# Side-chain replacements in a minibinder against a FecR domain-containing protein

The target, a FecR domain-containing protein from Bauldia (possibly one domain of it): MRRDPRLAAVCLGFLLATPVQAATEVGAVTRARGDCVGVSEGTTRSLGAGLPVFLAEEISTGEAARLRITFDDGTVLTLGERARVVIDSFVYQPDDGLEQLLLTATGPFRLATAALVSPAAVINVATPAAVLGVRGTDYWGGPIDGRYGVLVLEGVVTVANDGGEVVLSNPGEGTNLDSFDVAPGAVTNWPADKVLRALDSVSFN

The starting design, a 70-residue minibinder: MSEAERIKLEAIKILKEELKKIREERIRNMEIVKDKSKSDEEKRKARFRISELTSEREVLGAILFELESM

Predicted starting complex, target first:
């Protein structure tokens, strides 16, 4: 096949003209305190109020840090110190019945979902010890008293791992987790001091 | 009922009323964020308002939890 320099230039021009897929914005930082960092497409940046957050971004907080993300469906995620979250999926097409938020999280967090969550919506948070499925909720997850804990404040949270499943459905109910392979602990009403310590871990006050 | 118990029940009632107002305003702002006809600036302002209301809900909710635990 004879090489044509005009054909080579066209091929190179085509490659240079191919659109670069921009990162998909899925929400914004609406409050921040301390060292907060996002990694998207290998690029590291400091996070502060007003900055967008992107699909697949890995977001982390330092010592004593706090970060609040408001997603484009109105769901609010608040991270405490030494937390990490990856925004694995965000789909918001309510007219088509497609609503999805999938997160992977470590460290202390609080998630308050949009008040009018479709019955078909899928909102899951994967943690080291369980997958948390939610419907119209406000709940906390994180390390507490040497274990991992999940506490519901409003709505219903399903806590499932390879060892079993429990459902938190009354405000103040919590469970404790040892590992992904051990069934979640019995559902109990947490003592007031434990609830307040959990909430303090994600409080900007 | 004692005076102290009456004051506590009144405080709980006031906190629940304020939390209800906060929930209603959060819903209105969530409707703005979800509305395809709203501008990007309107949606951005609504997200920040949701965050402010979330902070207020967190403070008042913690106080309410303490009172109800007494």
């Amino acid at each position: 096949m004879r090489r044509d320099p005009r054909l080579a230039a066209v091929c190179l021009g085509f490659l240079l003209a191919t659109p670069v897929q921009a990162a998909t914005e899925v929400g914004a930082v609406t409050r921040a305190r301390g060292d907060c960092v996002g990694v998207s497409e290998g690029t590291t940046r400091s996070l502060g109020a007003g900055l967008p957050v992107f699909l697949a971004e890995e977001i982390s907080t330092g010592e004593a840090a706090r970060l609040r993300i408001t997603f484009d469906d109105g769901t609010v995620l608040t991270l405490g110190e030494r937390a990490r979250v990856v925004i694995d999926s965000f789909v918001y097409q309510p007219d088509d019945g497609l609503e999805q938020l999938l997160l992977t999280a470590t460290g202390p967090f609080r998630l308050a979902t949009a008040a009018l969550v479709s019955p078909a919506a899928v909102i899951n948070v994967a943690t080291p010890a369980a997958v948390l499925g939610v419907r119209g909720t406000d709940y906390w997850g994180g390390p507490i008293d040497g274990r991992y804990g999940v506490l519901v404040l409003e709505g219903v949270v399903t806590v499932a791992n390879d060892g079993g499943e429990v459902v938190l459905s009354n405000p103040g109910e919590g469970t404790n987790l040892d590992s992904f392979d051990v069934a979640p602990g019995a559902v109990t009403n947490w003592p007031a001091d434990k609830v307040l310590r959990a909430l303090d871990s994600v409080s900007f006050n | 009922m004692s005076e102290a118990e009456r004051i506590k029940l009144e405080a709980i009632k006031i906190l629940k009323e304020e939390l209800k107002k906060i929930r209603e305003e959060r819903i209105r702002n969530m409707e703005i964020v979800k509305d395809k006809s709203k501008s990007d600036e309107e949606k951005r302002k609504a997200r920040f308002r949701i965050s402010e209301l979330t902070s207020e809900r967190e403070v008042l909710g913690a106080i309410l939890f303490e009172l109800e635990s007494m």

The site is a surface of target strands bordered by loops and helices. The binder's second helix lies across the strands, meeting target T30, R31, R68 and T70, and reaches a hydrophobic patch at A192, V195 and L196. Its first helix meets the target loops around D72 and A115. All structures and binding changes here are computed rather than measured, and reflect how a structure prediction rates each variant's interface. Each trial alters the working design, meaning the best so far, and is compared with it.

1. R57S, in the binder's second helix, comes out behind in the prediction. The arginine forms salt bridges with target D138 and E154, while serine keeps no steady contact. Reaching those acidic residues seems to outweigh the cost of sitting near the positive charge of target R110.

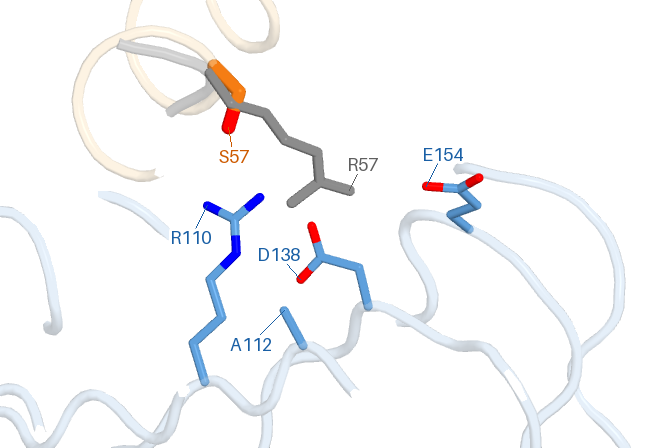
R57S near target R110, D138 and E154, with the old side chain in gray, the new one in orange and target residues in blue. Throughout, dashed lines are the polar contacts of just the one model drawn; the discussion ignores those that don't recur across predictions.

2. R47I, also in the second helix, is computed to be strongly unfavorable. The arginine rests against target T70 and makes a salt bridge with D72. Isoleucine is uncharged and branches close to the backbone, which may fit poorly here, but the variant cannot be placed reliably on the target and the cause stays open.

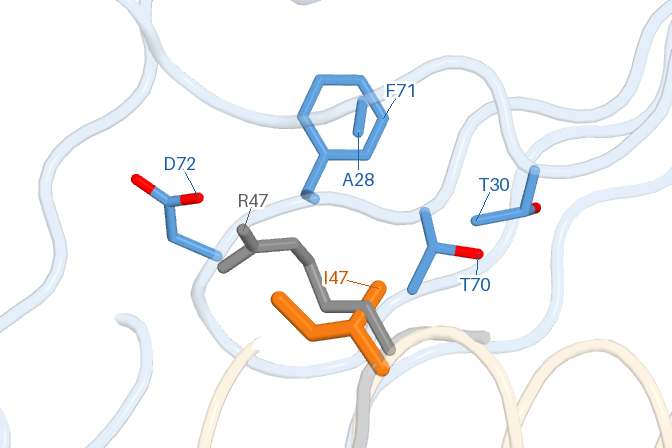
R47I beside target T30, T70 and D72.

3. The replacement K34Y, near the end of the first helix, comes out far behind in the prediction. Lysine lies against target D73 and Y92, and the tyrosine variant yields no dependable complex. A rigid, neutral ring may be a poor substitute for a flexible, positive side chain at this edge of the site.

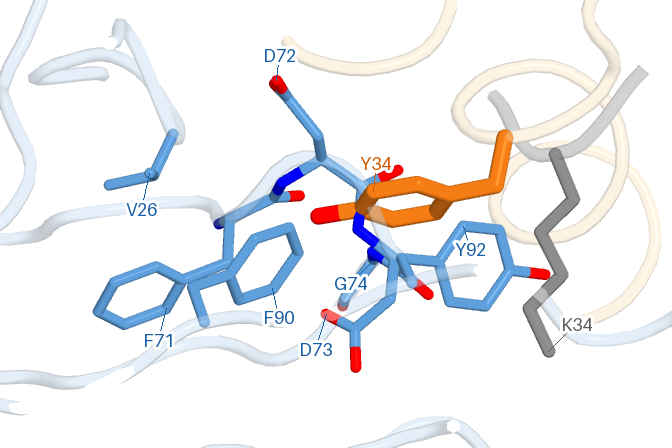
K34Y laid onto the earlier design's pose, near target D72, D73 and Y92.

4. With F48V in the second helix, the computed effect is unfavorable. The phenylalanine ring covers target T30, A49 and G50, small residues that let a flat side chain come close. Valine probably covers less of that surface, although the variant's placement is too uncertain to show it.

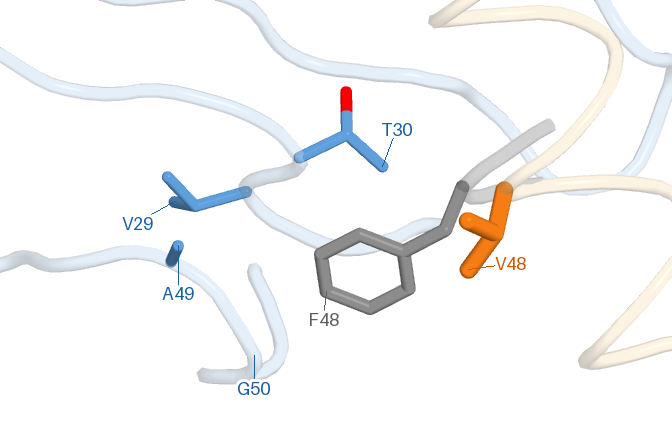
F48V with target T30, A49 and G50.

5. S51Y, a helical turn farther along, falls far behind in the prediction. Serine sits against target T30 and hydrogen-bonds to both T30 and R68. No trustworthy arrangement emerges with tyrosine, plausibly because the helix runs too close to the target's strands to admit a ring. The starting sequence is still the working design.

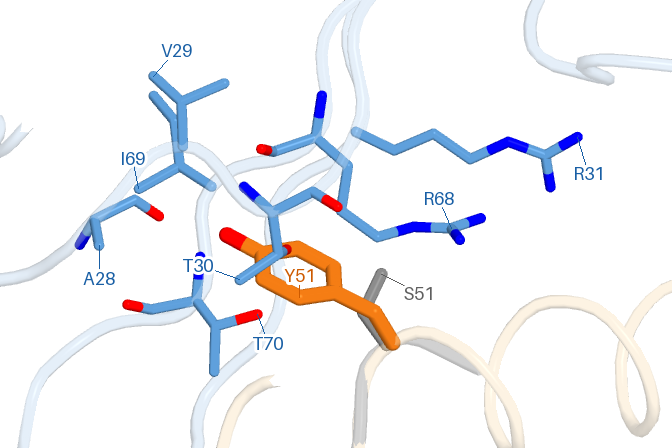
S51Y laid onto the earlier design's pose, among target T30, R31, R68 and T70.

6. V33L, in the first helix, comes out ahead in the prediction. Valine contacts target D72, whereas the longer leucine lightly brushes F71 through G74 and Y92. Binder K34 also shifts from target Y92 to P94, and binder S51 loses a hydrogen bond to target R68. These contacts offer no clear explanation, though leucine's greater preference for helices may help. L33 joins the working design.

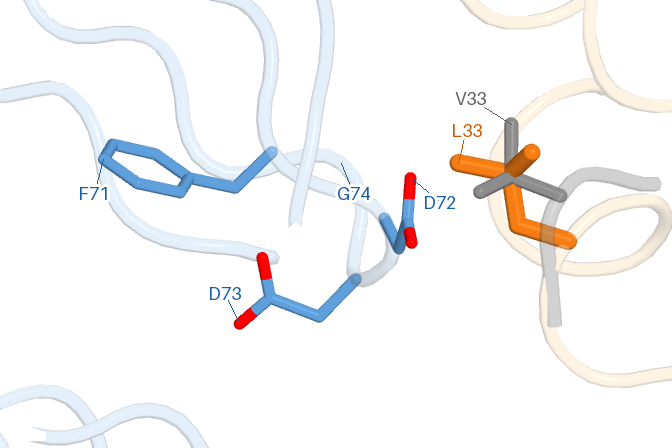
V33L next to target F71, D72, D73 and G74.

7. K34N is computed to be unfavorable by a wide margin. Asparagine trades the lysine's contact with target P94 for a hydrogen bond to Y92. Elsewhere, binder S51 regains its bond to target R68, while binder I50 loses touch with target T70. Together with K34Y, this suggests that lysine's reach or charge matters more than an added hydrogen bond.

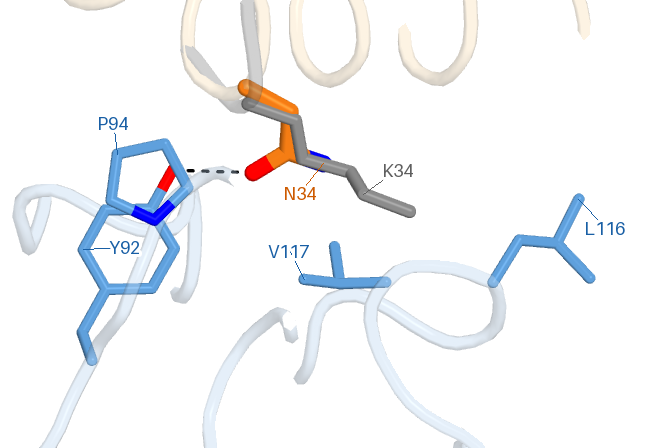
K34N near target Y92, P94 and L116.

8. The prediction puts S51L far behind the working design. Leucine has no hydroxyl to reproduce the serine's hydrogen bond to target T30, and the binder's position becomes uncertain. As with tyrosine, extra bulk in a tight polar spot is a likely cause.

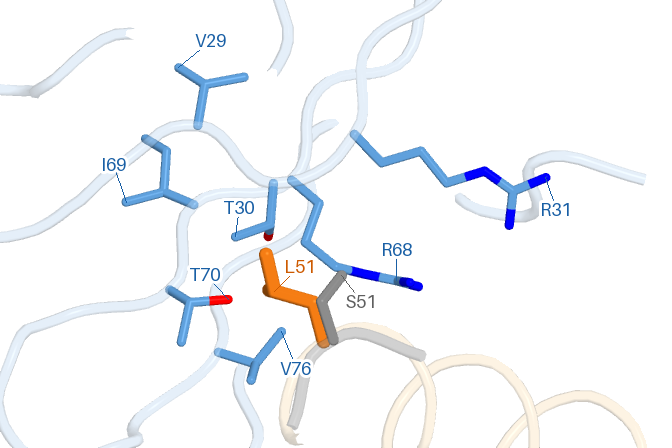
S51L laid onto the earlier design's pose, with target T30, R68 and T70.

9. E66V, near the end of the second helix, is computed to be favorable. Both side chains touch target L196, so what changes is the character of the contact. A small hydrocarbon probably suits this leucine better than a carboxylate, which prefers to stay in water. V66 is carried forward alongside L33.

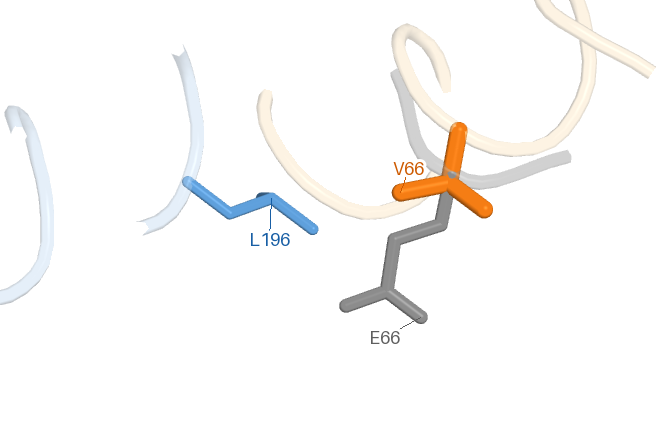
E66V against target L196.

10. F48K lands far behind in the prediction. In the working design the ring lies on target T30 and G50, but lysine only grazes T30. A flexible, charged chain appears ill suited to a patch that offers it no acidic partner.

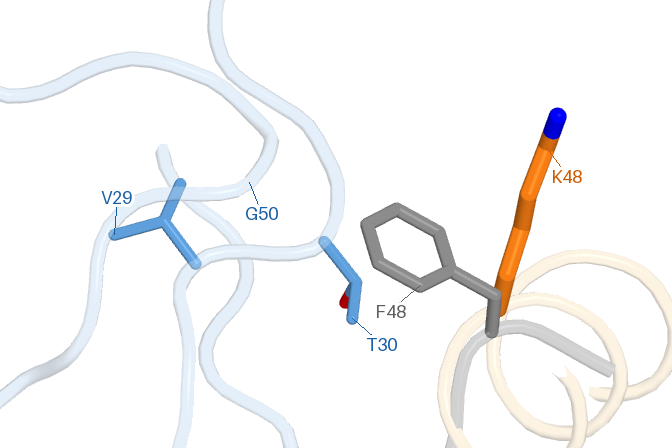
F48K beside target V29, T30 and G50.

11. F48V, now tried with L33 and V66 in place, again comes out behind in the prediction. This time the contacts can be read: valine loses target G50 and keeps only a faint touch on T30. Being hydrophobic is apparently not enough without the breadth of the ring.

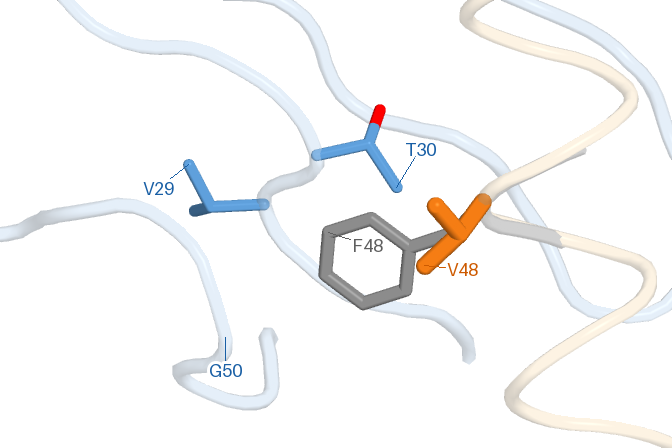
F48V with target V29, T30 and G50.

12. The computed effect of V66Y is unfavorable. Tyrosine contacts target L196 just as valine does, so the contacts alone do not explain the difference. The larger ring picks up no new partner, and a compact nonpolar group may simply fit better.

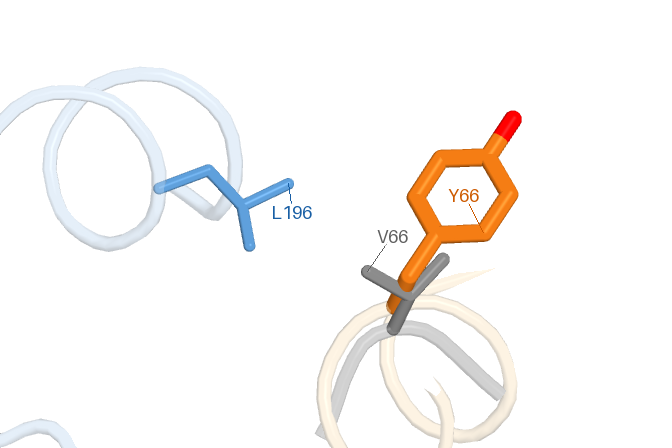
V66Y next to target L196.

13. M30E, in the first helix, moves ahead in the prediction. Methionine touches target G74, A114 and A115. Glutamate gives up G74, lies along A114 through L116 and hydrogen-bonds to the backbone of A115 and L116, while binder T54 gains contact with target R68. Backbone NH groups in a loop are good partners for a carboxylate, which probably explains why a charge suits these nonpolar residues. E30 enters the working design.

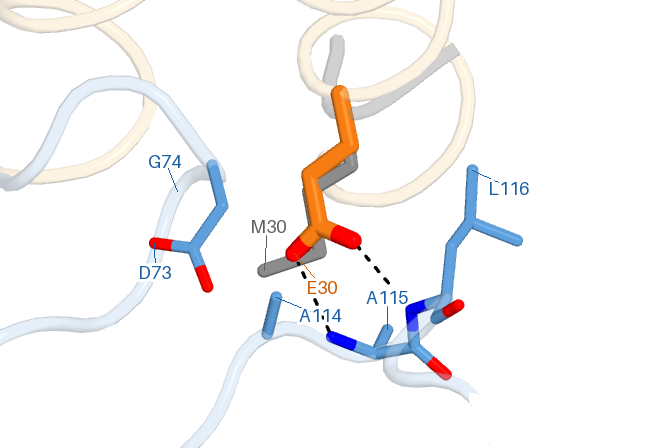
M30E among target G74, A114, A115 and L116.

14. The charge reversal R47E comes out about level in the prediction. Glutamate keeps the contact with target T70, but the salt bridge to D72 gives way to like charges in close proximity. New contacts may compensate: binder R44 meets target A28 and hydrogen-bonds to the backbone of G50, and binder K34 touches target Y92. The working design keeps R47.

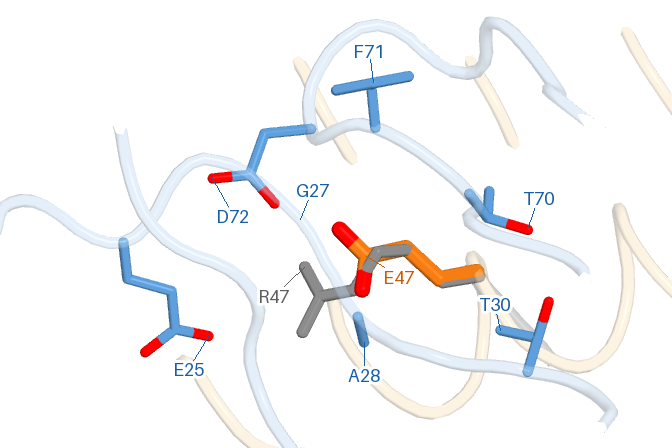
R47E near target A28, T70 and D72.

15. E31L, in the first helix, makes little computed difference and is not adopted. Glutamate and leucine both lean on target L116. Unlike at binder position 66, giving a target leucine a nonpolar neighbor brings no gain, perhaps because the glutamate's carbon stem already supplies the useful contact.

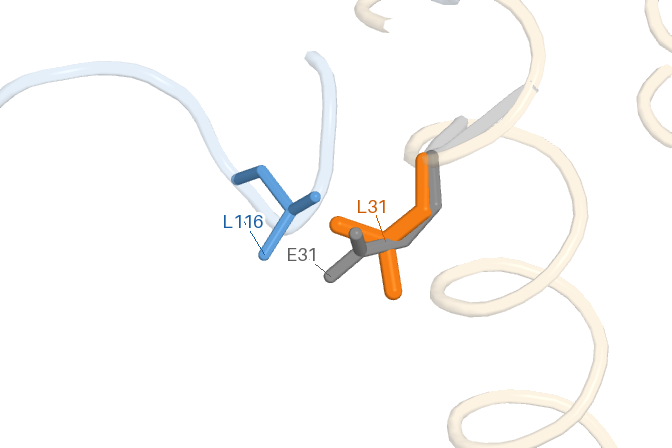
E31L beside target L116.

16. E31F leaves the prediction essentially unchanged. The ring takes over the glutamate's contact with target L116 and adds no other. With acidic, aliphatic and aromatic side chains faring alike, the position looks tolerant, and E31 stays.

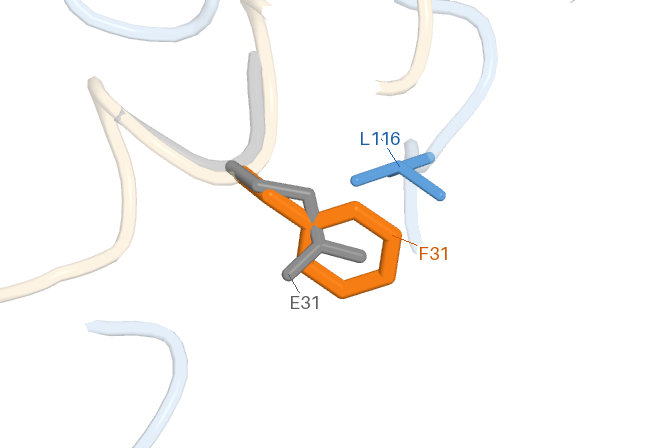
E31F against target L116.

17. R47S is computed to be roughly neutral and is not kept. Serine still touches target T70 but loses the salt bridge to D72, and binder K34 again picks up target Y92. The bridge therefore seems dispensable in this working design. The earlier setback with isoleucine could reflect its branched, nonpolar shape or the different design in which it was tried.

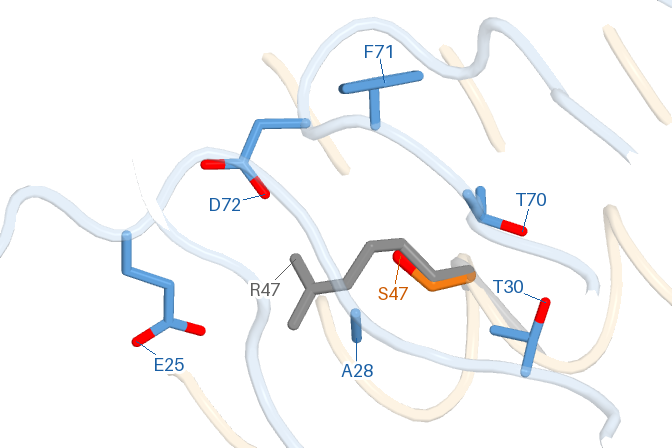
R47S with target A28, T70 and D72.

18. S51F is strongly unfavorable in the prediction. The ring touches target T30, R31 and R68, but the serine's hydrogen bonds are gone. Binder F48 loses target T30 and A49, and binder I27 loses target A115. New salt bridges, from binder R23 and K34 to target E154 and E99 respectively, do not make up for this, nor does a contact between binder L33 and target D73. Such scattered changes suggest that the ring shifts the whole binder.

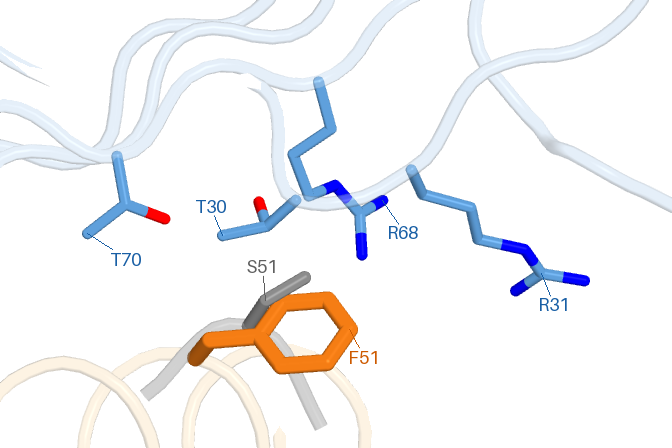
S51F among target T30, R31, R68 and T70.

The best design overall is the one from trial 13, carrying V33L, E66V and M30E. It comes out far ahead of the start in the prediction, and its interface is modelled with confidence.

Its sequence: MSEAERIKLEAIKILKEELKKIREERIRNEEILKDKSKSDEEKRKARFRISELTSEREVLGAILFVLESM

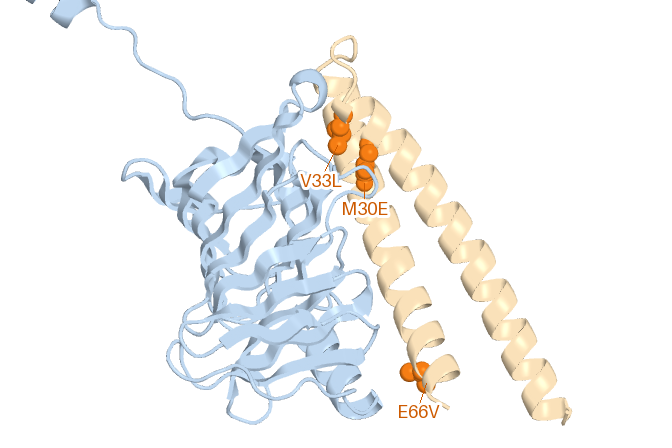
The whole final complex, with the target in pale blue, the binder in pale orange and the side chains changed by M30E, V33L and E66V as orange spheres.

Along the target's strands, the predictions favor a closely seated second helix. Binder position 51 does best with a small serine that hydrogen-bonds to target T30 and R68, position 48 with a broad aromatic ring over target T30, A49 and G50, and position 57 with an arginine that reaches target D138. At the helix's end, a compact nonpolar residue at 66 suits target L196. The modelled interface also pairs binder S55 with target R31 and R68, binder E58 with target R68, binder K36 with target D95, and binder F65 with target A192 and V195, though no trial tests these positions.

On the first helix, the predictions favor glutamate at 30 to hydrogen-bond with the backbone of target A115 and L116, leucine over valine at 33, and lysine at 34. Binder position 31 accepts varied side chains, and 47 tolerates glutamate or serine in the best design. The replacements they argue against are bulky residues at 51, valine or lysine at 48, tyrosine or asparagine at 34, serine at 57, glutamate or tyrosine in place of valine at 66 and, at least in the starting design, isoleucine at 47.